# Fitting a nanobody to an acidic and hydrophobic surface

A surface that mixes carboxylates with hydrocarbon poses a chemical problem: covering nonpolar side chains is favorable, but stripping water from nearby charges is costly unless they find partners. The Mth938-like domain-containing protein presented such a site, formed by helices and loops. Every structure and binding outcome described here was computed rather than measured.

Target sequence: MNTGIEIREAHFPGRAPIDAYGNGGFRFAEMSHRGSLLCLPSGVHGWEPAQPPLLTVNDLELILEQASDIEILLVGTGMDLRRIPEDVKAILREHRITSDPMSTGAAVRTYNVLLAEDRAVAAALIAVE

Starting nanobody: QVQLQESGGGLVQAGGSLRLSCAASGNISNIIAMGWYRQAPGKERELVAGILLGRYPKYADSVKGRFTISRDNAKNTVYLQMNSLKPEDTAVYYCAVRLKPPRGSTRRLEYWGQGTQVTVSS

Modelled complex:
């Protein structure tokens, strides 16, 4: 009989606004991260989106672990708007999470506004150049 | 606290089949994912198959089409049907579950079984 507990650490524990984006990365909390980000109540995490760079069901596990703390998931889909897969949208809706795809720049700006309003917002941000 | 009981391992000839079971008990109401990992001697533990919310399976590329994961939600048991087994499938297979943490917690809760040996002879 086994048990075990694993603690997954974030780049930054807790929520922080995104101060800058571009050059394949993001800046937040006086740190820089190269690559895509998942901004969750648990913290700001590095993220490697599936190909093409979209949310998949496999990406949802960490988000669903925190679903009771998330009302809105912003999805920054890169330079151009891309659709969230219907199966992903359906799962999020089942957990009372509204998903809202937009360009990464728009998602960063919207995330910062909603975070400042203390809304239950999360973001999945695909890095852009 | 979650306890995991694996069963179904053993010795089988190449081309054969085995079915692994993992029953979860204890404080299981918040399980969101269950799955199987394996570790061969001298190698890192790798994901074999997982199932999210009892509905959404995923598989390592090396086992796609040969292995099938399923979950009986009423029994809180996950199964791994392993067909067309190859010697390279030889490993200790571990059941794992992930739980939804308490509100506001940043801790990820993951529980592991003790493992069951699968040996595929040529």
């Amino acid at each position: 009989m086994n048990t075990g507990i694993e603690i997954r650490e974030a780049h930054f524990p807790g929520r922080a606004p995104i101060d800058a984006y571009g050059n394949g990365g993001f800046r937040f909390a006086e740190m820089s991260h190269r690559g895509s980000l998942l901004c969750l109540p648990s913290g700001v995490h590095g993220w490697e989106p599936a190909q093409p760079p979209l949310l998949t069901v496999n990406d949802l596990e960490l988000i669903l672990e925190q679903a009771s703390d998330i009302e809105i998931l912003l999805v920054g889909t890169g330079m151009d708007l891309r659709r969230i897969p219907e199966d992903v949208k359906a799962i999020l809706r089942e957990h009372r999470i509204t998903s809202d795809p937009m360009s990464t720049g728009a998602a960063v700006r919207t995330y910062n506004v909603l975070l400042a309003e203390d809304r239950a917002v999360a973001a999945a941000l695909i890095a852009v150049e | 606290q979650v306890q995991l009981q694996e069963s179904g391992g053993g010795l089988v000839q190449a081309g054969g089949s085995l079915r692994l079971s993992c029953a979860a008990s204890g404080n299981i109401s918040n399980i969101i994912a269950m799955g199987w990992y394996r570790q061969a001697p001298g190698k890192e533990r790798e994901l074999v198959a997982g199932i999210l919310l009892g509905r959404y399976p995923k598989y390592a590329d090396s086992v796609k089409g040969r292995f099938t994961i399923s979950r009986d939600n009423a029994k809180n048991t996950v199964y791994l049907q392993m067909n067309s087994l190859k010697p390279e499938d030889t490993a200790v297979y571990y059941c794992a579950v992930r739980l939804k943490p308490p509100r506001g917690s940043t801790r990820r809760l993951e529980y592991w079984g003790q493992g069951t040996q699968v040996t595929v002879s040529s």

Numbering runs sequentially along each chain, without an antibody scheme. Of the binder's three variable loops, CDR1 initially touched target Glu65, CDR2 lay against the helices, and CDR3 reached both the acidic residues and the target's N-terminal segment. Each mutant was made from the best design so far, and its substitutions were carried forward only where stated.

## E110D and Y111S

In CDR3, Glu110 and Tyr111 made backbone hydrogen bonds to target Ile5 and Gly4, respectively, and the tyrosine rested against target Thr3. Relative to the starting design, the pair weakened the predicted association. The mutant could not be placed reliably, so its contacts offered no explanation.

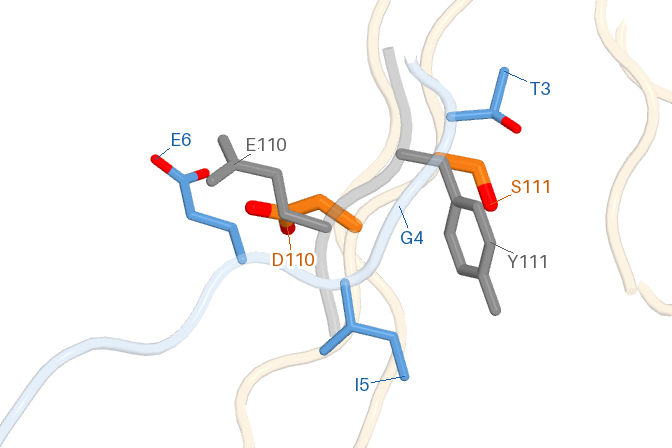
E110D and Y111S are shown with old side chains gray, new ones orange, and target Thr3, Gly4, Ile5 and Glu6 blue. Throughout, dashed lines are the polar contacts of just the one model drawn; the text follows the consensus of the predictions, so the two can differ.

## K58R

Lys58, in CDR2, lay against target Asn58. With arginine there, binding was expected to fall. No dependable structure emerged, but since the charge was conserved, the broader guanidinium group may have fitted less well.

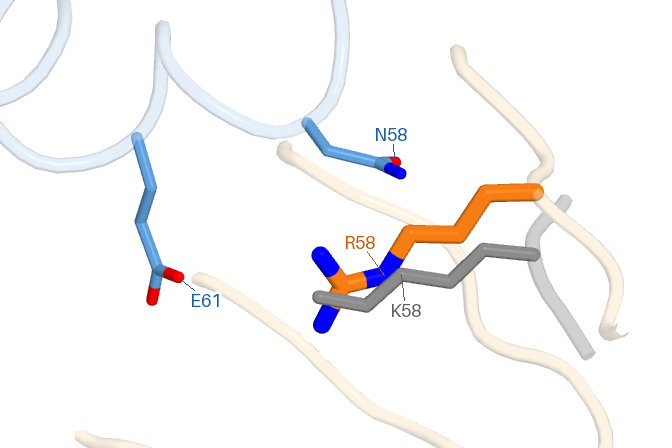
K58R is shown with target Asn58 and Glu61.

## R108S

Arg108, in CDR3, formed salt bridges with target Glu61 and Glu65 while sitting near the like charge of target Arg8. The mutant behaved as a compromised binder in the prediction. Its placement was uncertain; plausibly, losing attraction to the glutamates outweighed any relief from repulsion.

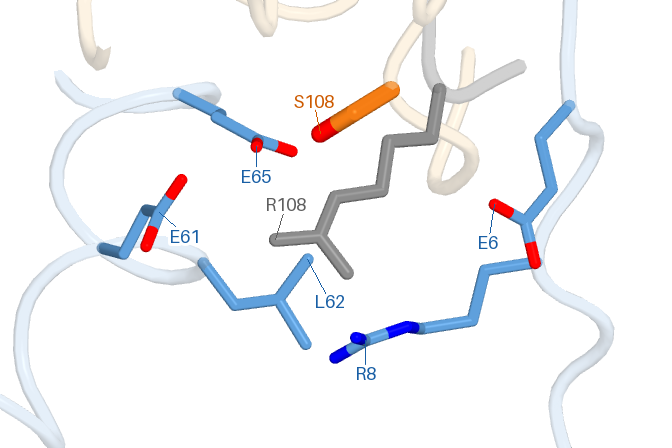
R108S is overlaid on the earlier pose beside target Arg8, Glu61 and Glu65.

## L53R

Leu53, in CDR2, contacted target Leu64 and His95. The mutant's modelled interaction lost strength against the starting design. No clear arrangement was found, though a long, charged side chain probably suited this largely nonpolar spot poorly.

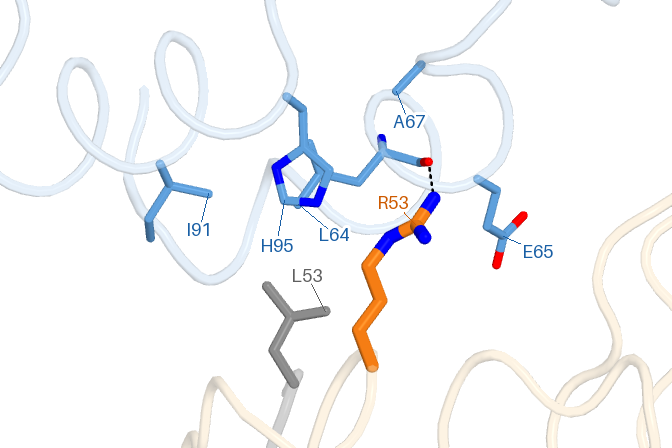
L53R appears with target Leu64, Ile91 and His95.

## R98N and Y111R

In CDR3, Arg98 paired with target Glu61, while Tyr111 met target Thr3 and Gly4. The computed outcome was a destabilized complex. Its geometry was unresolved, and although the removed salt bridge was a plausible cause, the tyrosine substitution could also have contributed.

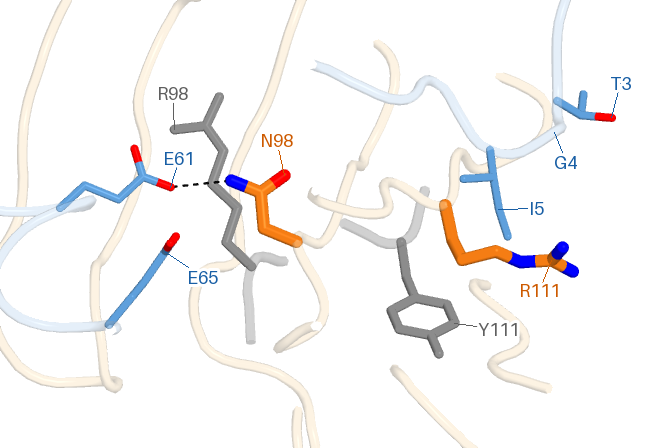
R98N and Y111R appear with target Thr3, Gly4 and Glu61.

## A33R and R98K

Ala33, in CDR1, only grazed target Glu61, the salt-bridge partner of binder Arg98. Put simply, this mutant was predicted to bind better.

Arg33 and Lys98 both lay against that glutamate and formed salt bridges with it, although binder Arg103 lost its bridge to target Asp69. Positive charges converging from two loops likely compensated well for covering the carboxylate. Both substitutions were carried forward.

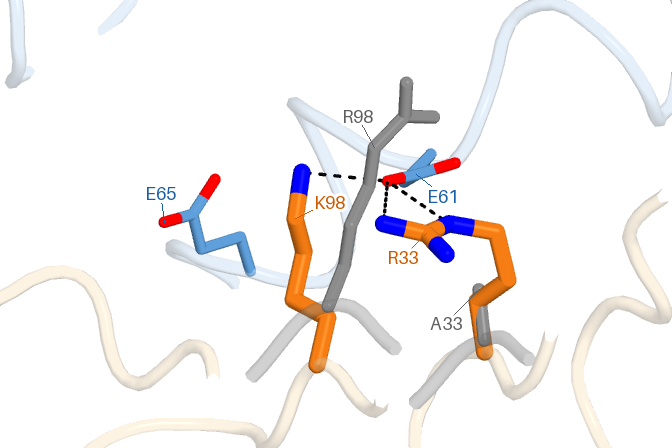
A33R and R98K are shown with target Glu61 and Glu65.

## L52I and P101R

Leu52, in CDR2, touched target Val57 and Glu61; Pro101, in CDR3, touched target Glu65. Relative to the best design so far, the pair greatly strengthened the predicted association.

The binder shifted. Arg101 made a salt bridge and a backbone hydrogen bond with target Glu65, contacted target Gln66, and bonded through its backbone to target Ser68. Ile52 made only light contact, and binder Arg108 lost its bridge to target Glu65. Replacing proline supplied both a backbone NH and a charge, a plausible explanation, though neither substitution was tested alone. Both were kept.

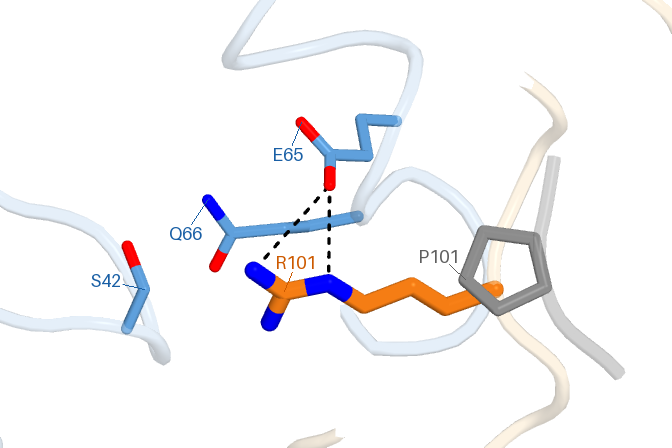
P101R is shown with target Ser42, Glu65 and Gln66.

## R33K, K58Q, P102N and R108Y

Binder Arg33 paired with target Glu61. Lys58 lightly touched target Asn58, Pro102 skimmed target Ser68 and Asp69, and Arg108 grazed target Glu65. For this combination, binding was expected to fall sharply.

The binder adopted a different pose. Lys33 retained the salt bridge, Gln58 hydrogen-bonded to the backbone of target Asn58, and Tyr108 met target Leu62 and the backbone of target Arg8. These contacts did not explain the decline, but removing two positive charges near an acidic surface may have.

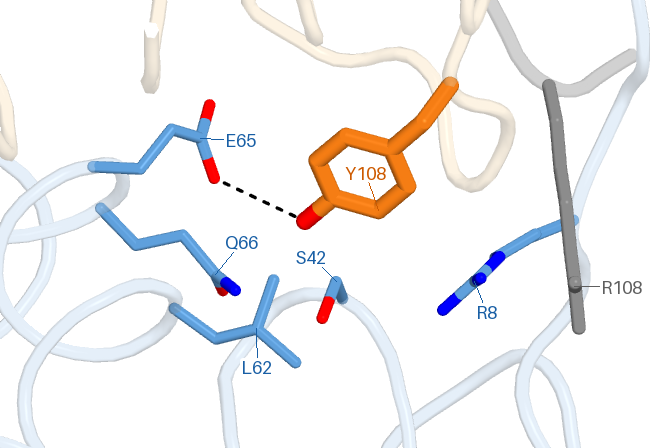
R108Y appears with target Arg8, Leu62 and Glu65, with the old binder laid onto the new pose.

## K98I and K100W

In CDR3, Lys98 bridged target Glu61 and Glu65, and Lys100 rested against target Ala67. The mutant was modelled as a severely compromised binder. It had no trustworthy placement. Isoleucine cannot pair with carboxylates, which probably mattered, though tryptophan's bulk may have added to the cost.

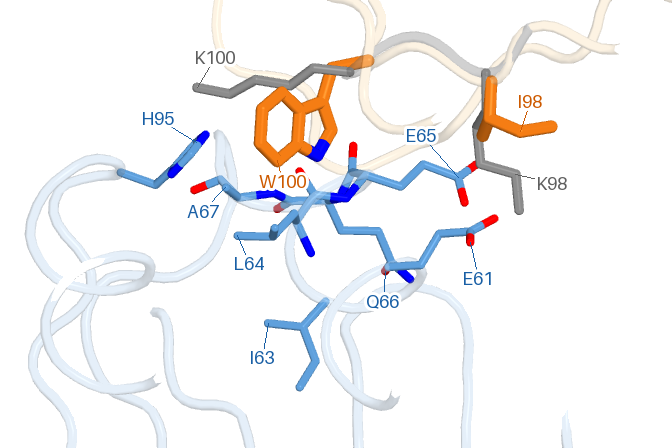
K98I and K100W are overlaid on the earlier pose near target Glu61, Glu65 and Ala67.

## K98D and L109Y

Binder Lys98 paired with target Glu61 and Glu65, while Leu109, also in CDR3, only brushed the latter. The predicted interaction lost much of its strength against the best design so far. New contacts could not be assigned, but an aspartate facing those glutamates would likely have turned attraction into repulsion.

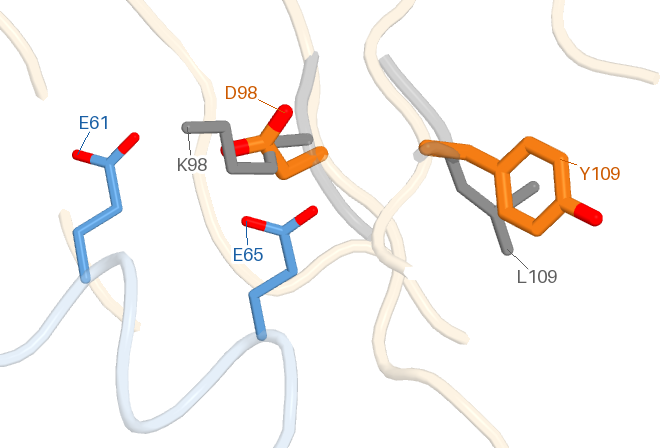
K98D and L109Y are overlaid on the earlier pose beside target Glu61 and Glu65.

## L53G

Binder Leu53 now lay against target Leu64, Ile91 and His95. The computed outcome of removing its side chain was a more stable complex.

Gly53 itself made little contact, but the binder shifted: Ile52 reached target Glu61, Arg55 reached target Ile91, and Ile32 moved from target Glu61 to Glu65. Less bulk, or a more flexible backbone, may have let the neighbors settle, consistent with the earlier result for arginine here. Gly53 was carried forward.

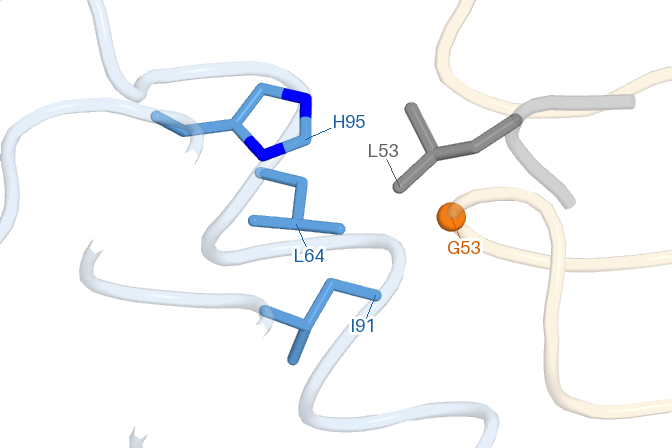
L53G is shown with target Leu64, Ile91 and His95.

## L99G and R108F

Leu99 and Arg108, both in CDR3, made only marginal contact with target Glu65. In short, this mutant was predicted to bind worse.

Phe108 settled against target Ile7 and Glu65, Gly99 had no lasting partner, and binder Lys98 lost its close packing with target Glu65. The new aromatic contact may not have repaid a lost charge or a looser loop.

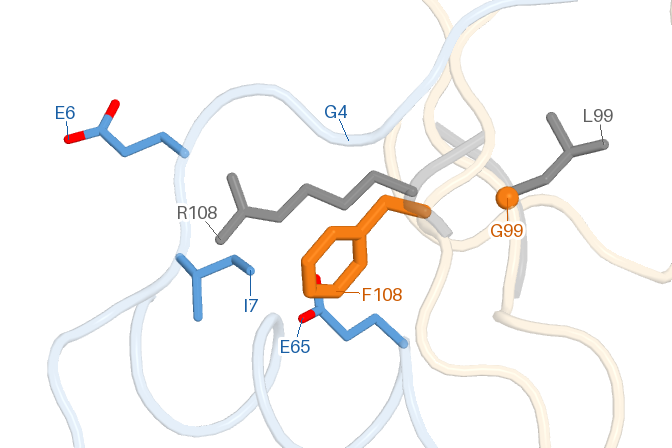
L99G and R108F appear with target Ile7 and Glu65.

## I32F, I52T, K98E and K100W

Binder Ile32 touched target Leu64 and Glu65, and Ile52 touched target Val57 and Glu61. Lys98 bridged those glutamates, while Lys100 met target Ala67 and Ser68. Together, the substitutions greatly weakened the predicted association. No reliable structure resulted; charge reversal at binder position 98 was a likely contributor, but could not be separated from the rest.

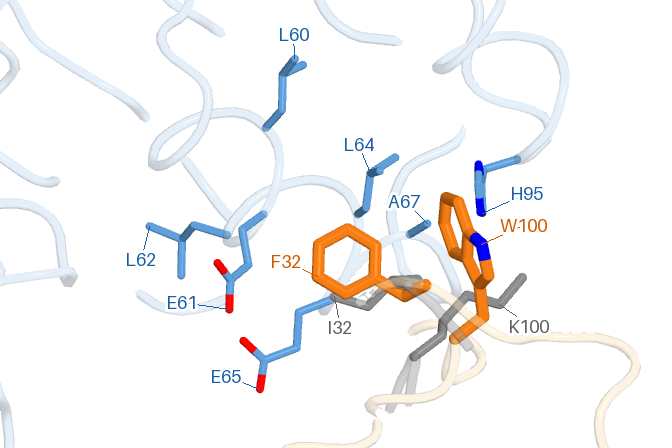
I32F and K100W are overlaid on the earlier pose near target Leu64, Glu65 and Ala67.

## G54E, Y56F, K100A and E110V

In CDR2, Tyr56 lay against target Val57, Leu60 and Ile91 and hydrogen-bonded to target Asp87. Lys100 touched target Ala67 and Ser68, while binder Gly54 and Glu110 had no consistent partners. For this mutant, binding was expected to rise.

Phe56 covered target Val57, Leu60, Asp87, Val88 and Ile91. Binder Ile52 gained contact with target Leu60 and Ile91, and binder Ile32 with target His95, although binder Arg55 lost its bridge to target Glu94. Ala100 made only faint contact, and Glu54 and Val110 none that persisted. Dropping the hydroxyl may have let the ring sit more snugly on the hydrophobic patch, but no mutant isolated that effect. All four substitutions were kept.

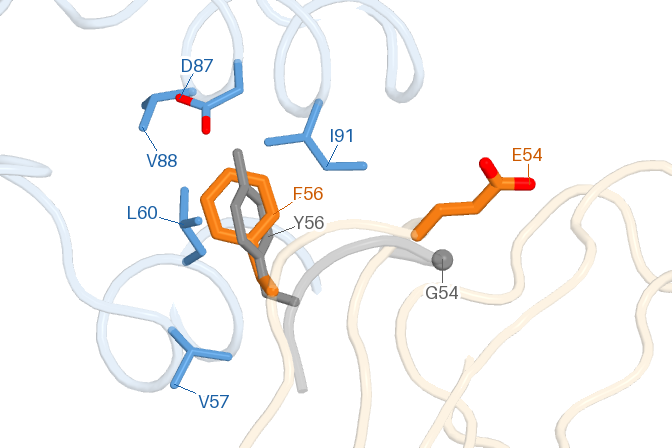
Y56F and G54E appear with target Val57, Leu60, Asp87, Val88 and Ile91.

## P102L and R103S

Pro102 and Arg103, in CDR3, only skimmed target Ser68 and Asp69. In the prediction, the mutant behaved as a much poorer binder.

Ser103 hydrogen-bonded to both target residues, and Leu102 grazed the serine. However, binder Gly104 lost its backbone bond to target Asp69, and Phe56 lost contact with target Val57. The proline may have shaped the loop, and the arginine may have supplied longer-range attraction.

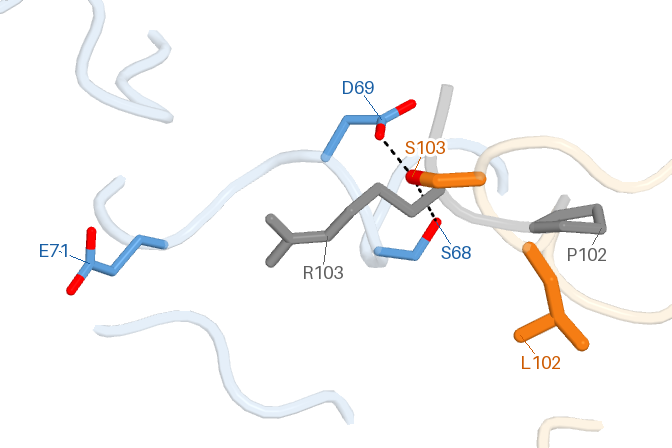
P102L and R103S are shown with target Ser68, Asp69 and Glu71.

## I31D, I52L, F56W and G104P

Ile31, in CDR1, brushed target His95. Binder Ile52 and Phe56 shared target Val57, Leu60 and Ile91, and the backbone of Gly104 bonded to target Asp69. The modelled interaction lost a great deal of strength. The geometry remained uncertain: reshaped side chains might have crowded the patch, or proline, which lacks a backbone NH, might have disrupted the hydrogen bond.

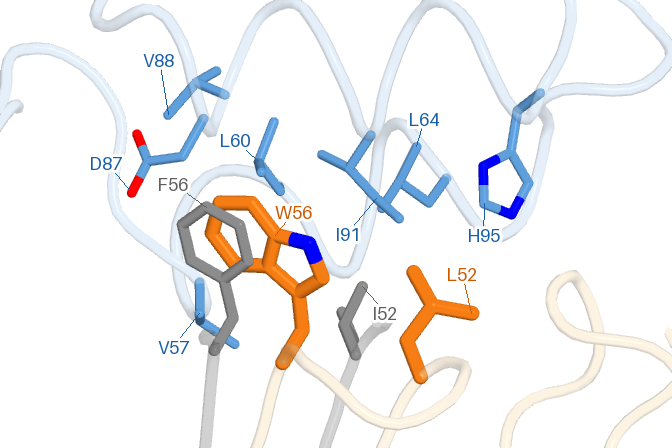
I52L and F56W appear with target Val57, Leu60, Val88 and Ile91.

## F56Y, K98A, R101P and R103P

Binder Phe56 covered the hydrophobic patch, and Lys98 bridged target Glu61 and Glu65. Arg101 bonded through its backbone to target Glu65 and Ser68, while Arg103 grazed target Ser68 and Asp69. The computed outcome was a strongly destabilized complex. No placement was dependable, but removing three positive charges and adding two prolines probably deprived CDR3 of both attraction and backbone bonding.

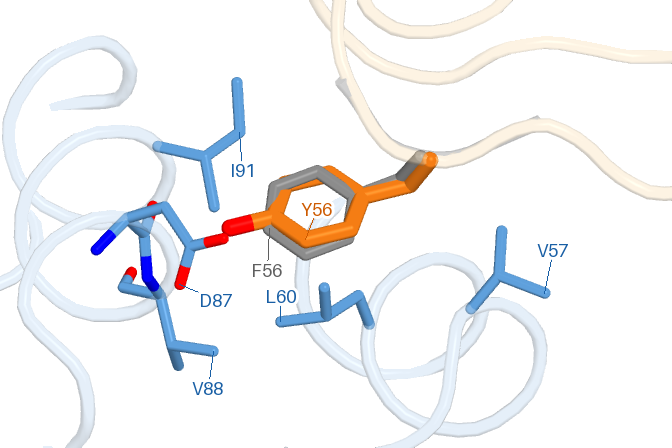
F56Y is overlaid on the earlier pose near target Val57, Leu60, Asp87 and Ile91.

## The final design

The best design overall carried A33R, L52I, L53G, G54E, Y56F, R98K, K100A, P101R and E110V. It was predicted to bind far better than the start, with a confidently modelled interface.

Final sequence: QVQLQESGGGLVQAGGSLRLSCAASGNISNIIRMGWYRQAPGKERELVAGIIGERFPKYADSVKGRFTISRDNAKNTVYLQMNSLKPEDTAVYYCAVKLARPRGSTRRLVYWGQGTQVTVSS

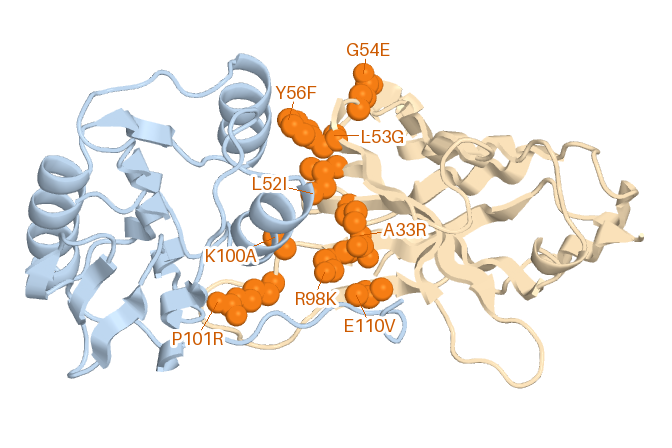
The whole final complex is shown with the target pale blue, the binder pale orange, and side chains that differ from the start as orange spheres.

## What this target wanted from a binder

The predictions favored positive side chains around target Glu61 and Glu65. Binder Arg33 and Lys58 paired with the first, Arg108 with the second, and Lys98 with both. Nearby, the backbone of binder Arg101 bonded to target Glu65 and Ser68, and that of Gly104 to target Asp69.

They also favored a fitted nonpolar cover: binder Ile52 and Phe56 over target Val57, Leu60 and Ile91, and binder Ile32 against target Leu64 and His95. At binder position 53, glycine was preferred to leucine.

The clearest substitutions to avoid, each disfavored on its own, were L53R, K58R and R108S. Every mutant lacking a positive charge at binder position 98 also lost predicted affinity, as did those that replaced Pro102 or introduced prolines into CDR3, although these changes always came with others. New hydrogen bonds or aromatic contacts did not guarantee a predicted gain when the rest of the interface was disturbed.